# Minibinder against a DUF3349 domain-containing protein from *Deinococcus*

The target is a DUF3349 domain-containing protein from *Deinococcus*; the sequence shown may be only one domain of it. The binder is a minibinder of 86 residues. Structures and binding outcomes on this page all come from computation, and none has been tested in the laboratory.

Target sequence: MTDPSTDALPDELKNGAQWLRHVFPDGIPEQQYHALLAVLDPEFSDRQLARLIAHVTGRDYAYVLNDLYRIQATLPADLDLEPVRQHLNNQGFPDALDADGSHAKSSLQHPHHGRDR

Starting design: SFEKIRELLKEKIKEVFEKYGIPQKVLDAVNSYADEKVKGPEYFNDLYDFTADALKEELKNDIELFLQVKDALLPVFLEVKQIAAQ

## The target site and the starting interface

The site is mostly helical. It combines charged residues (Asp46, Arg47, Arg51 and Arg70, with Asp60 in a loop) with the aromatic rings of Tyr61, Tyr63 and Tyr69. Ala62, Leu65, Asn66 and Ala73 complete it.

The binder met this surface with helices 3 and 4. On helix 3, binder Asp46, Asp49 and Asp53 paired with the target's arginines, Asn45 lay against target Tyr61, and Tyr48 reached Ala62, Leu65 and Asn66. On helix 4, Phe66 and Leu67 covered target Tyr69, Leu74 and Leu78 met Tyr63, Asp71 paired with Arg70, and Lys81 paired with Asp60. Each step below was compared with the best design so far, which at first was this one.

## Helix 3 acids and their helix 4 neighbors

Step 1 combined D49E on helix 3 with D71F on helix 4. The pair was a much poorer predicted binder, and the starting design was kept. Asp49 had formed a salt bridge with target Arg47 and a hydrogen bond to Tyr61, while Asp71 had paired with Arg70. The new side chains had no reliable modeled placement. Phe71 cannot replace the lost negative charge, which may have contributed, but the two mutations were not separated.

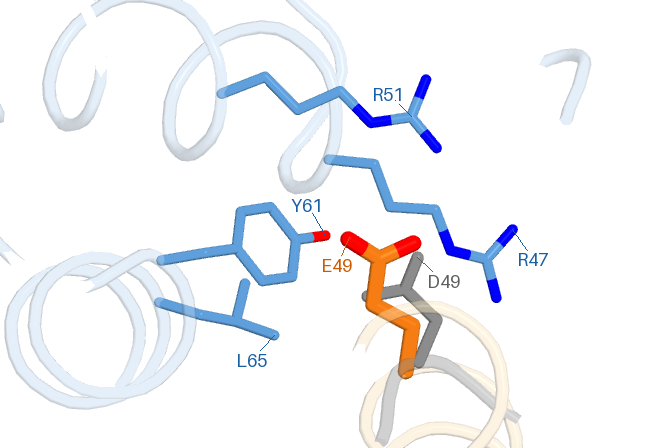
Close-up of D49E laid onto the earlier design's pose, with the old side chain gray, the new one orange and target residues Arg47, Arg51, Tyr61 and Leu65 blue. Here and below, any dashes link polar atoms that lie close in one sampled model; some don't hold up in repeat predictions, and the text doesn't count them.

Step 2 tested N45F, also on helix 3. Predicted affinity fell, so the mutation was not carried forward. Asn45 had rested against target Tyr61. No dependable position was modeled for Phe45, so its contacts cannot explain the result; the larger side chain may simply have fitted poorly.

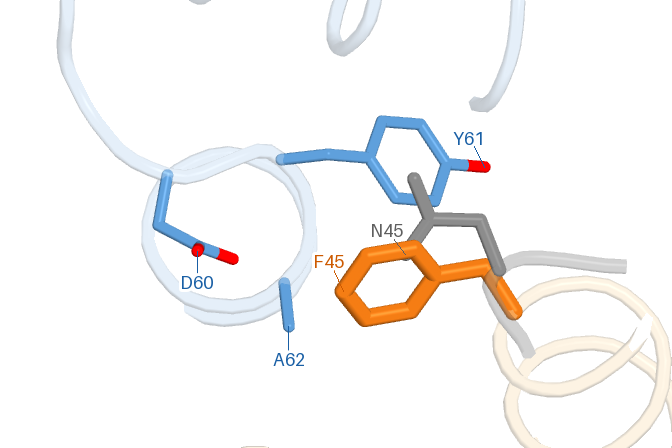
Close-up of N45F near target residues Asp60, Tyr61 and Ala62.

Step 3 joined D53Q on helix 3 to L67W on helix 4. This double mutant was expected to reduce affinity, and the starting design remained the reference. Asp53 had paired with target Arg47, and Leu67 had covered Tyr69 and Arg70. Glutamine is uncharged and could not keep the salt bridge, a plausible part of the loss. Neither replacement was placed with confidence, and their effects cannot be told apart.

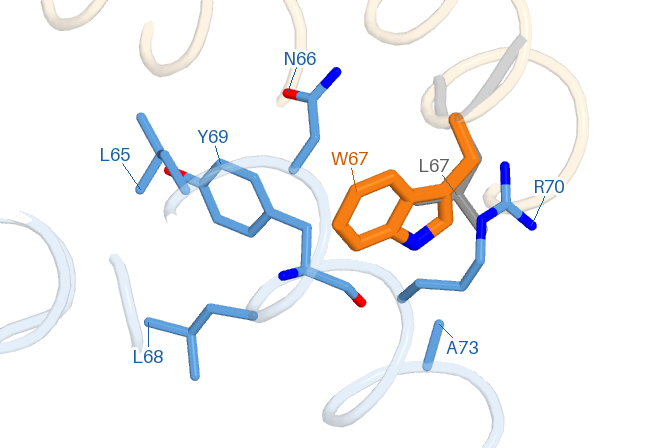
Close-up of L67W laid onto the earlier design's pose, near target residues Leu65, Asn66, Leu68, Tyr69, Arg70 and Ala73.

Step 4 paired D49Q with K56F, both on helix 3. The result was a poorer predicted binder, and neither mutation was kept. Asp49 had held target Arg47 through a salt bridge, and Lys56 had lain against Tyr69. Removing the negative charge at position 49 probably did not help near an arginine. The model gave no trustworthy arrangement for either new side chain, however, and the share of each is unknown.

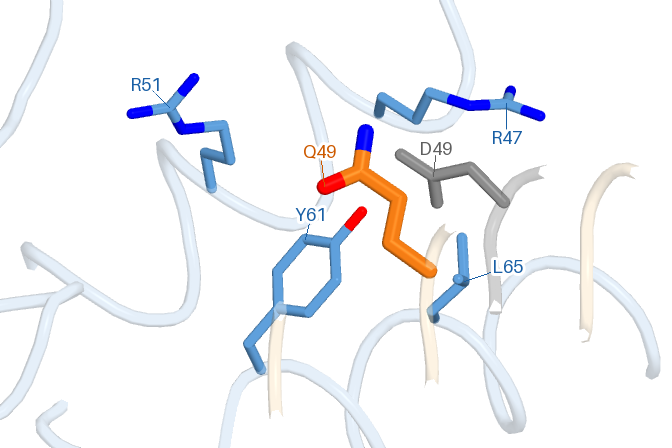
Close-up of D49Q near target residues Arg47, Arg51, Tyr61 and Leu65.

## Around Tyr61, Tyr63 and Ala73

Step 5 made the single mutation L78Q, toward the end of helix 4. Predicted affinity dropped, leaving the starting design in place. Leu78 had touched target Asp60 and Tyr63. Although Gln78 was not placed reliably, exchanging a nonpolar side chain for a polar one beside the tyrosine ring may have weakened the modeled packing.

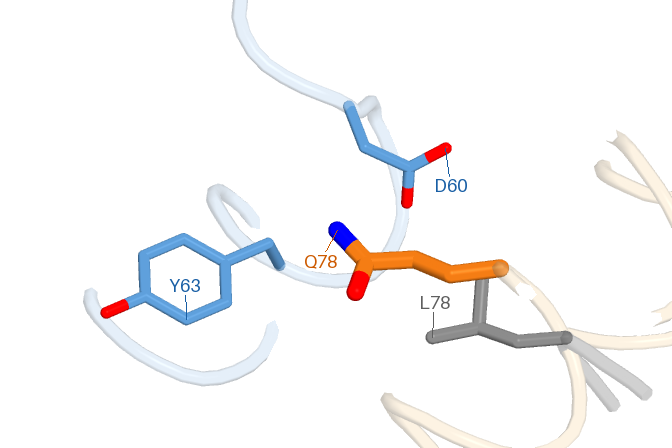
Close-up of L78Q near target residues Asp60 and Tyr63.

Step 6 returned to helix 3 with N45Q. It was a much poorer predicted binder than the best design so far and was set aside. The original Asn45 had packed against target Tyr61, whereas Gln45 had no well-defined position. Glutamine keeps the amide but is longer, so side-chain size may matter here, as it may have for phenylalanine.

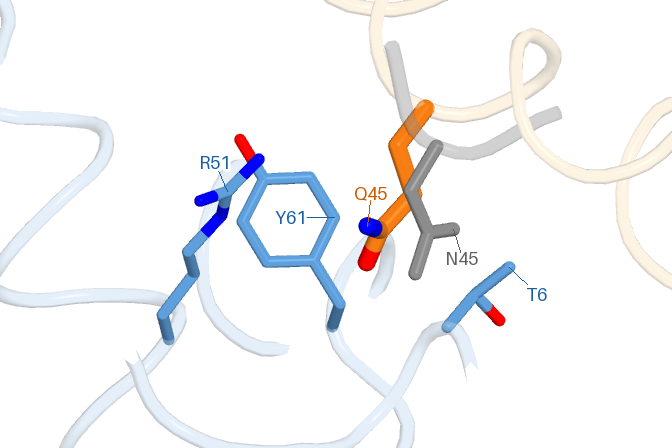
Close-up of N45Q near target residues Thr6, Arg51 and Tyr61.

Step 7 combined S32A on helix 2 with I63T on helix 4. The pair was a better predicted binder and became the best design so far, so both mutations were carried forward. Residue 32 had no lasting contact with the target before or after. At position 63, the isoleucine had packed on target Ala73, while the threonine made only slight contact with it. The contacts therefore do not explain the gain, and it cannot be assigned to either mutation.

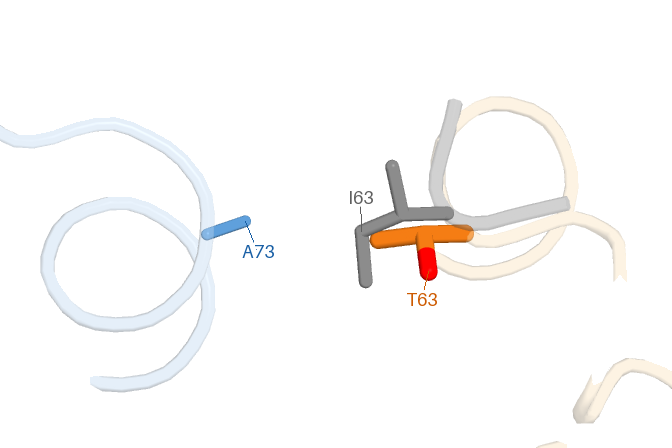
Close-up of I63T near target residue Ala73.

Step 8 placed N45Y in that new background. It was expected to reduce affinity strongly, and the mutation was rejected. Tyr45 actually touched more of the target than Asn45 had: it reached Met1, Pro4, Asp60 and Tyr61 and formed a hydrogen bond to Asp60. Meanwhile, Leu78 gained packing on Tyr63 and Lys81 lost packing on Asp60. The added contacts do not account for the poor prediction, though the larger side chain may again have been costly.

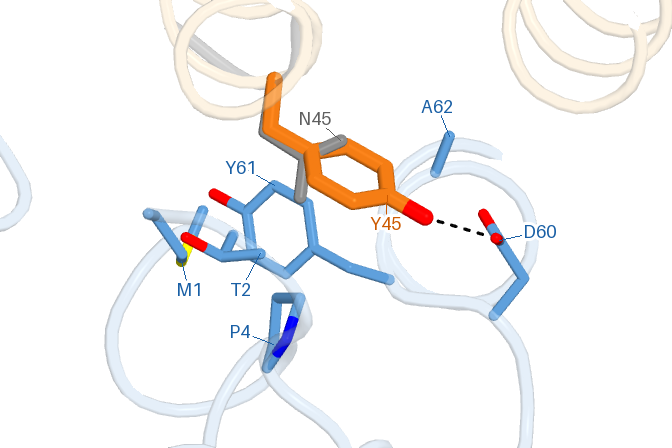
Close-up of N45Y, with the old binder laid onto the new pose, near target residues Met1, Thr2, Pro4, Asp60, Tyr61 and Ala62.

## Asp60 and the Tyr69 face

Step 9 coupled A52V on helix 3 with K81G near the end of helix 4. Predicted affinity fell sharply, and the design from step 7 stayed in front. Ala52 had only grazed target Tyr69, but Lys81 had both packed on Asp60 and formed a salt bridge with it. Glycine has no side chain to supply that positive charge, a likely contributor. The double change still leaves the role of Val52 open, and neither new residue was positioned confidently.

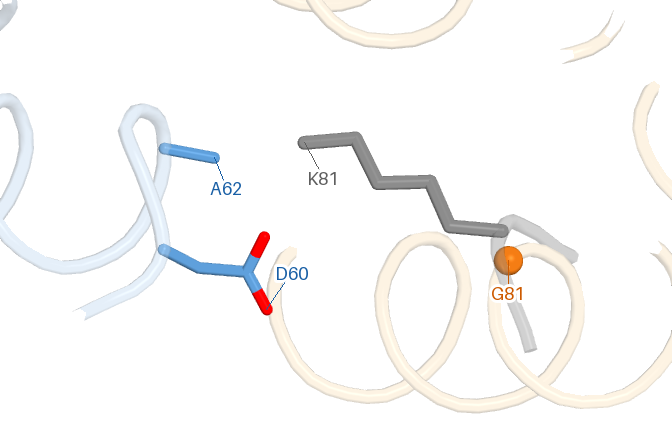
Close-up of K81G near target residues Asp60 and Ala62.

Step 10 changed L67H on helix 4. The mutant was a poorer predicted binder and was not kept. Leu67 had covered both target Tyr69 and Arg70; His67 retained only the contact with Arg70. Binder Asp71 gained a hydrogen bond to Asn66, Leu74 gained packing on Asn66, and Leu78 gained packing on Tyr63, while Lys81 lost packing on Asp60. The loss of nonpolar cover over Tyr69 may have outweighed the gains.

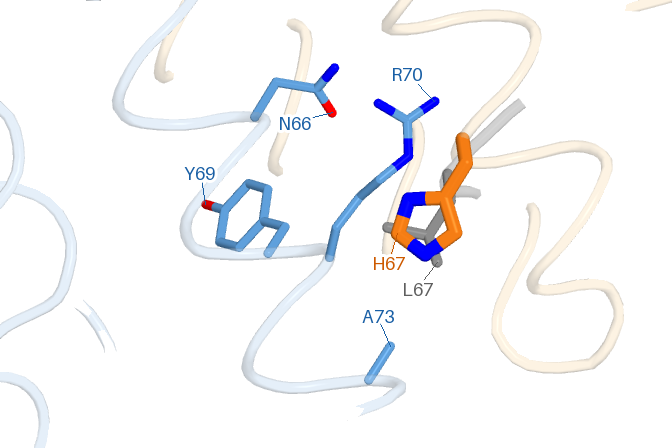
Close-up of L67H near target residues Asn66, Tyr69, Arg70 and Ala73.

## Helix 4 over Tyr63 and Asn66

Step 11 introduced L74A on helix 4. Predicted affinity rose, and this became the best design so far, with Ala74 carried forward. Both the leucine and the smaller alanine packed on target Ala62 and Tyr63. With alanine in place, binder Pro75 and Leu78 also packed on Tyr63, although Lys81 no longer packed on Asp60. A smaller side chain may have let its neighbors approach the tyrosine more closely.

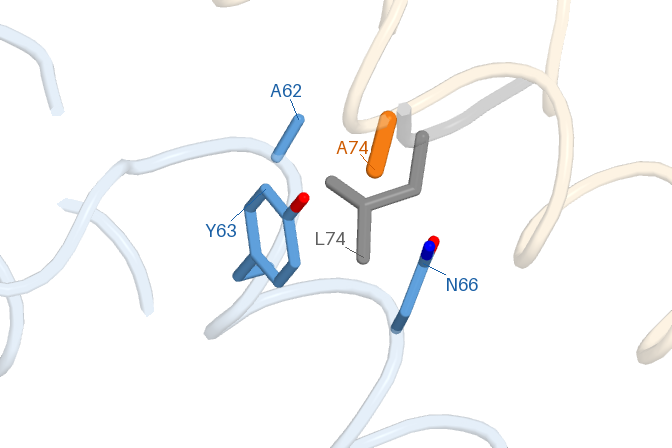
Close-up of L74A near target residues Ala62, Tyr63 and Asn66.

Step 12 added K70M, also on helix 4. This was a better predicted binder, so Met70 joined the best design so far. The lysine had packed on target Asn66 and Tyr69 and formed a side-chain hydrogen bond to Asn66. Those contacts disappeared, but the backbone hydrogen bond from position 70 to Asn66 remained. On helix 3, Ala52 and Lys56 now packed on Tyr69. Replacing a charged side chain with a nonpolar one may have suited this surface, and the contacts from helix 3 may have helped.

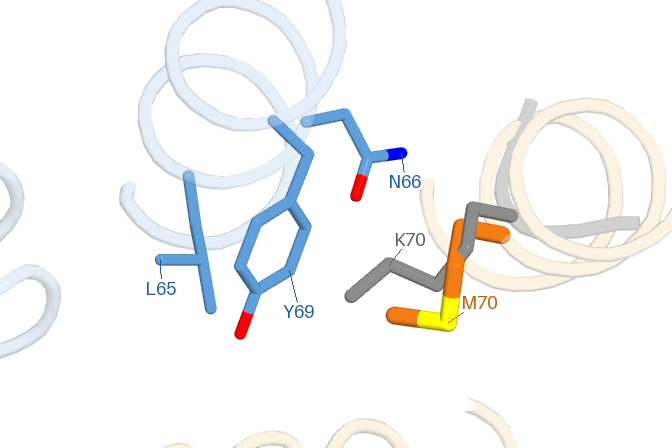
Close-up of K70M near target residues Leu65, Asn66 and Tyr69.

Step 13 changed the recently introduced alanine through A74D. It was expected to reduce affinity, and Ala74 was retained. Asp74 packed on target Tyr63 and Asn66 and gained a hydrogen bond to Asn66, but contact with Ala62 was lost. Pro75 also lost its packing on Tyr63. Binder Tyr48 exchanged its hydrogen bond to Asn66 for one to the backbone of Ala62, and Asp71 gained a hydrogen bond to Asn66. A charged group may have been unfavorable where alanine had met Ala62 and Tyr63.

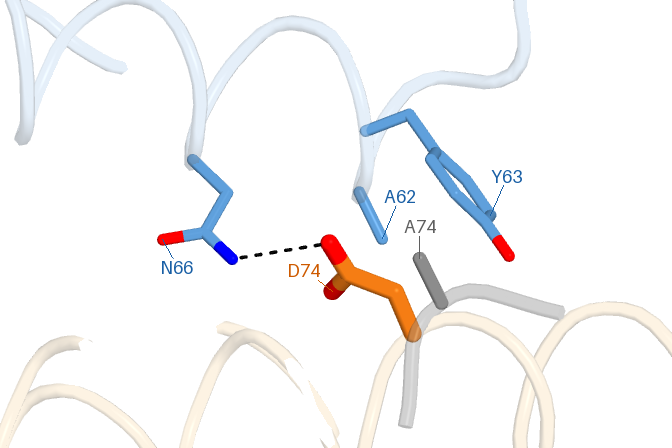
Close-up of A74D near target residues Ala62, Tyr63 and Asn66.

Step 14 revisited helix 4 with T63Q. Predicted affinity was essentially unchanged, and Thr63 stayed. The longer glutamine packed on target Ala73, which the threonine had only brushed. That extra contact brought no clear predicted benefit, perhaps because it involved just one small target residue.

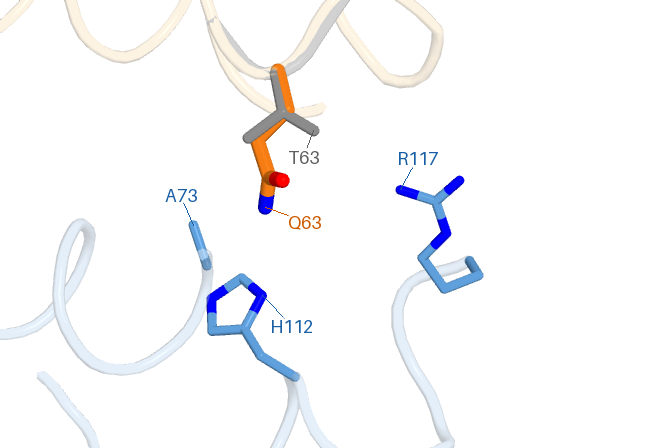
Close-up of T63Q, with the old binder laid onto the new pose, near target residues Ala73, His112 and Arg117.

## Arg47 and the end of helix 4

Step 15 tested D53W on helix 3. The mutant was predicted to bind about as well as the best design so far, which was left as it was. Asp53 lost its salt bridge with target Arg47, and Trp53 made no lasting target contact. Binder Asp46 gained a salt bridge with Arg47, while Asp49 lost its packing there. The new charge pairing may have offset the lost one.

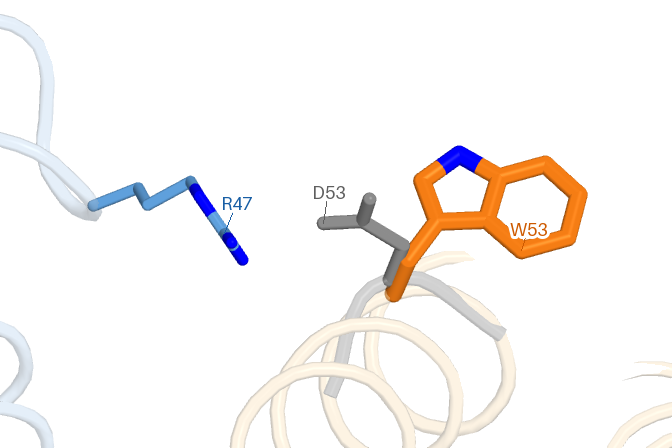
Close-up of D53W near target residue Arg47.

Step 16 joined D53S on helix 3 to A85S near the end of helix 4. Again there was no clear change in predicted affinity, and neither mutation was adopted. Ser53 had no steady target contact, and binder Asp46 again paired with Arg47 as Asp49 lost packing on it. Ser85 gained contact with target Pro4. The replacement salt bridge may have balanced the loss at position 53, but the separate effect of A85S is unknown.

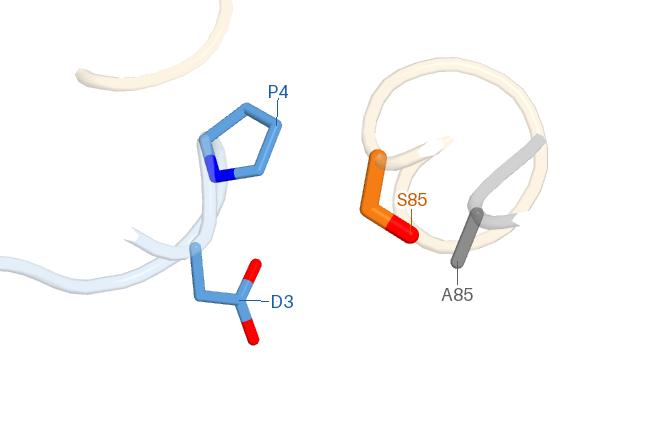
Close-up of A85S near target residues Asp3 and Pro4.

## The best design

The best design overall was the one reached at step 12, carrying S32A + I63T + L74A + K70M. It was a far better predicted binder than the starting design.

Final design: SFEKIRELLKEKIKEVFEKYGIPQKVLDAVNAYADEKVKGPEYFNDLYDFTADALKEELKNDTELFLQVMDALAPVFLEVKQIAAQ

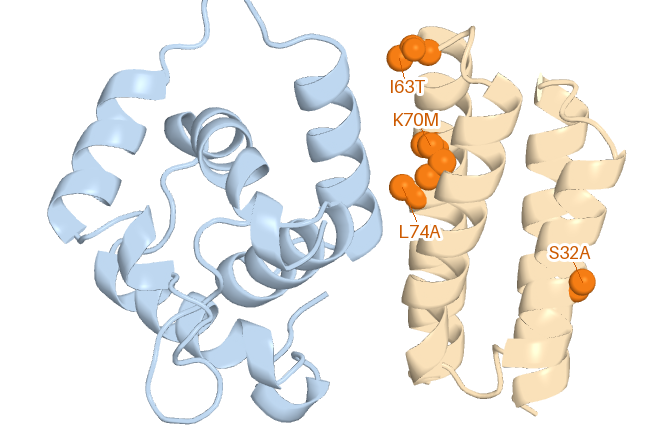
The whole final complex, with the target pale blue, the binder pale orange and the side chains that differ from the start shown as orange spheres.

## What this target wants from a binder

The predictions favored a nonpolar face on helix 4, set among matched charges. Leu67 was the preferred residue over target Tyr69 and Arg70: histidine was predicted to be worse alone, and tryptophan was worse alongside D53Q. Leu78 suited Tyr63 better than glutamine did. Position 74 favored a small, nonpolar alanine over either leucine or aspartate, and position 70 favored methionine over lysine while its backbone still bonded to Asn66.

On helix 3, Asn45 was the safest choice beside Tyr61. Phenylalanine, glutamine and tyrosine were all predicted to be worse, so larger side chains are best avoided there, even when they add contacts.

Charge also appeared to matter, with less certainty. Asp49 faced Arg47, Asp71 faced Arg70, and Lys81 faced Asp60; changes at these positions did poorly, but always as part of a pair. Keeping the original charges is the cautious choice. Asp53 looked more replaceable, since tryptophan alone was predicted to be neutral, as was serine with A85S, while binder Asp46 took up Arg47. Its glutamine variant was worse only together with L67W.

Position 63 tolerated threonine or glutamine near Ala73 with similar predicted affinity. Whether threonine itself improved on isoleucine remains unresolved, because it arrived with S32A.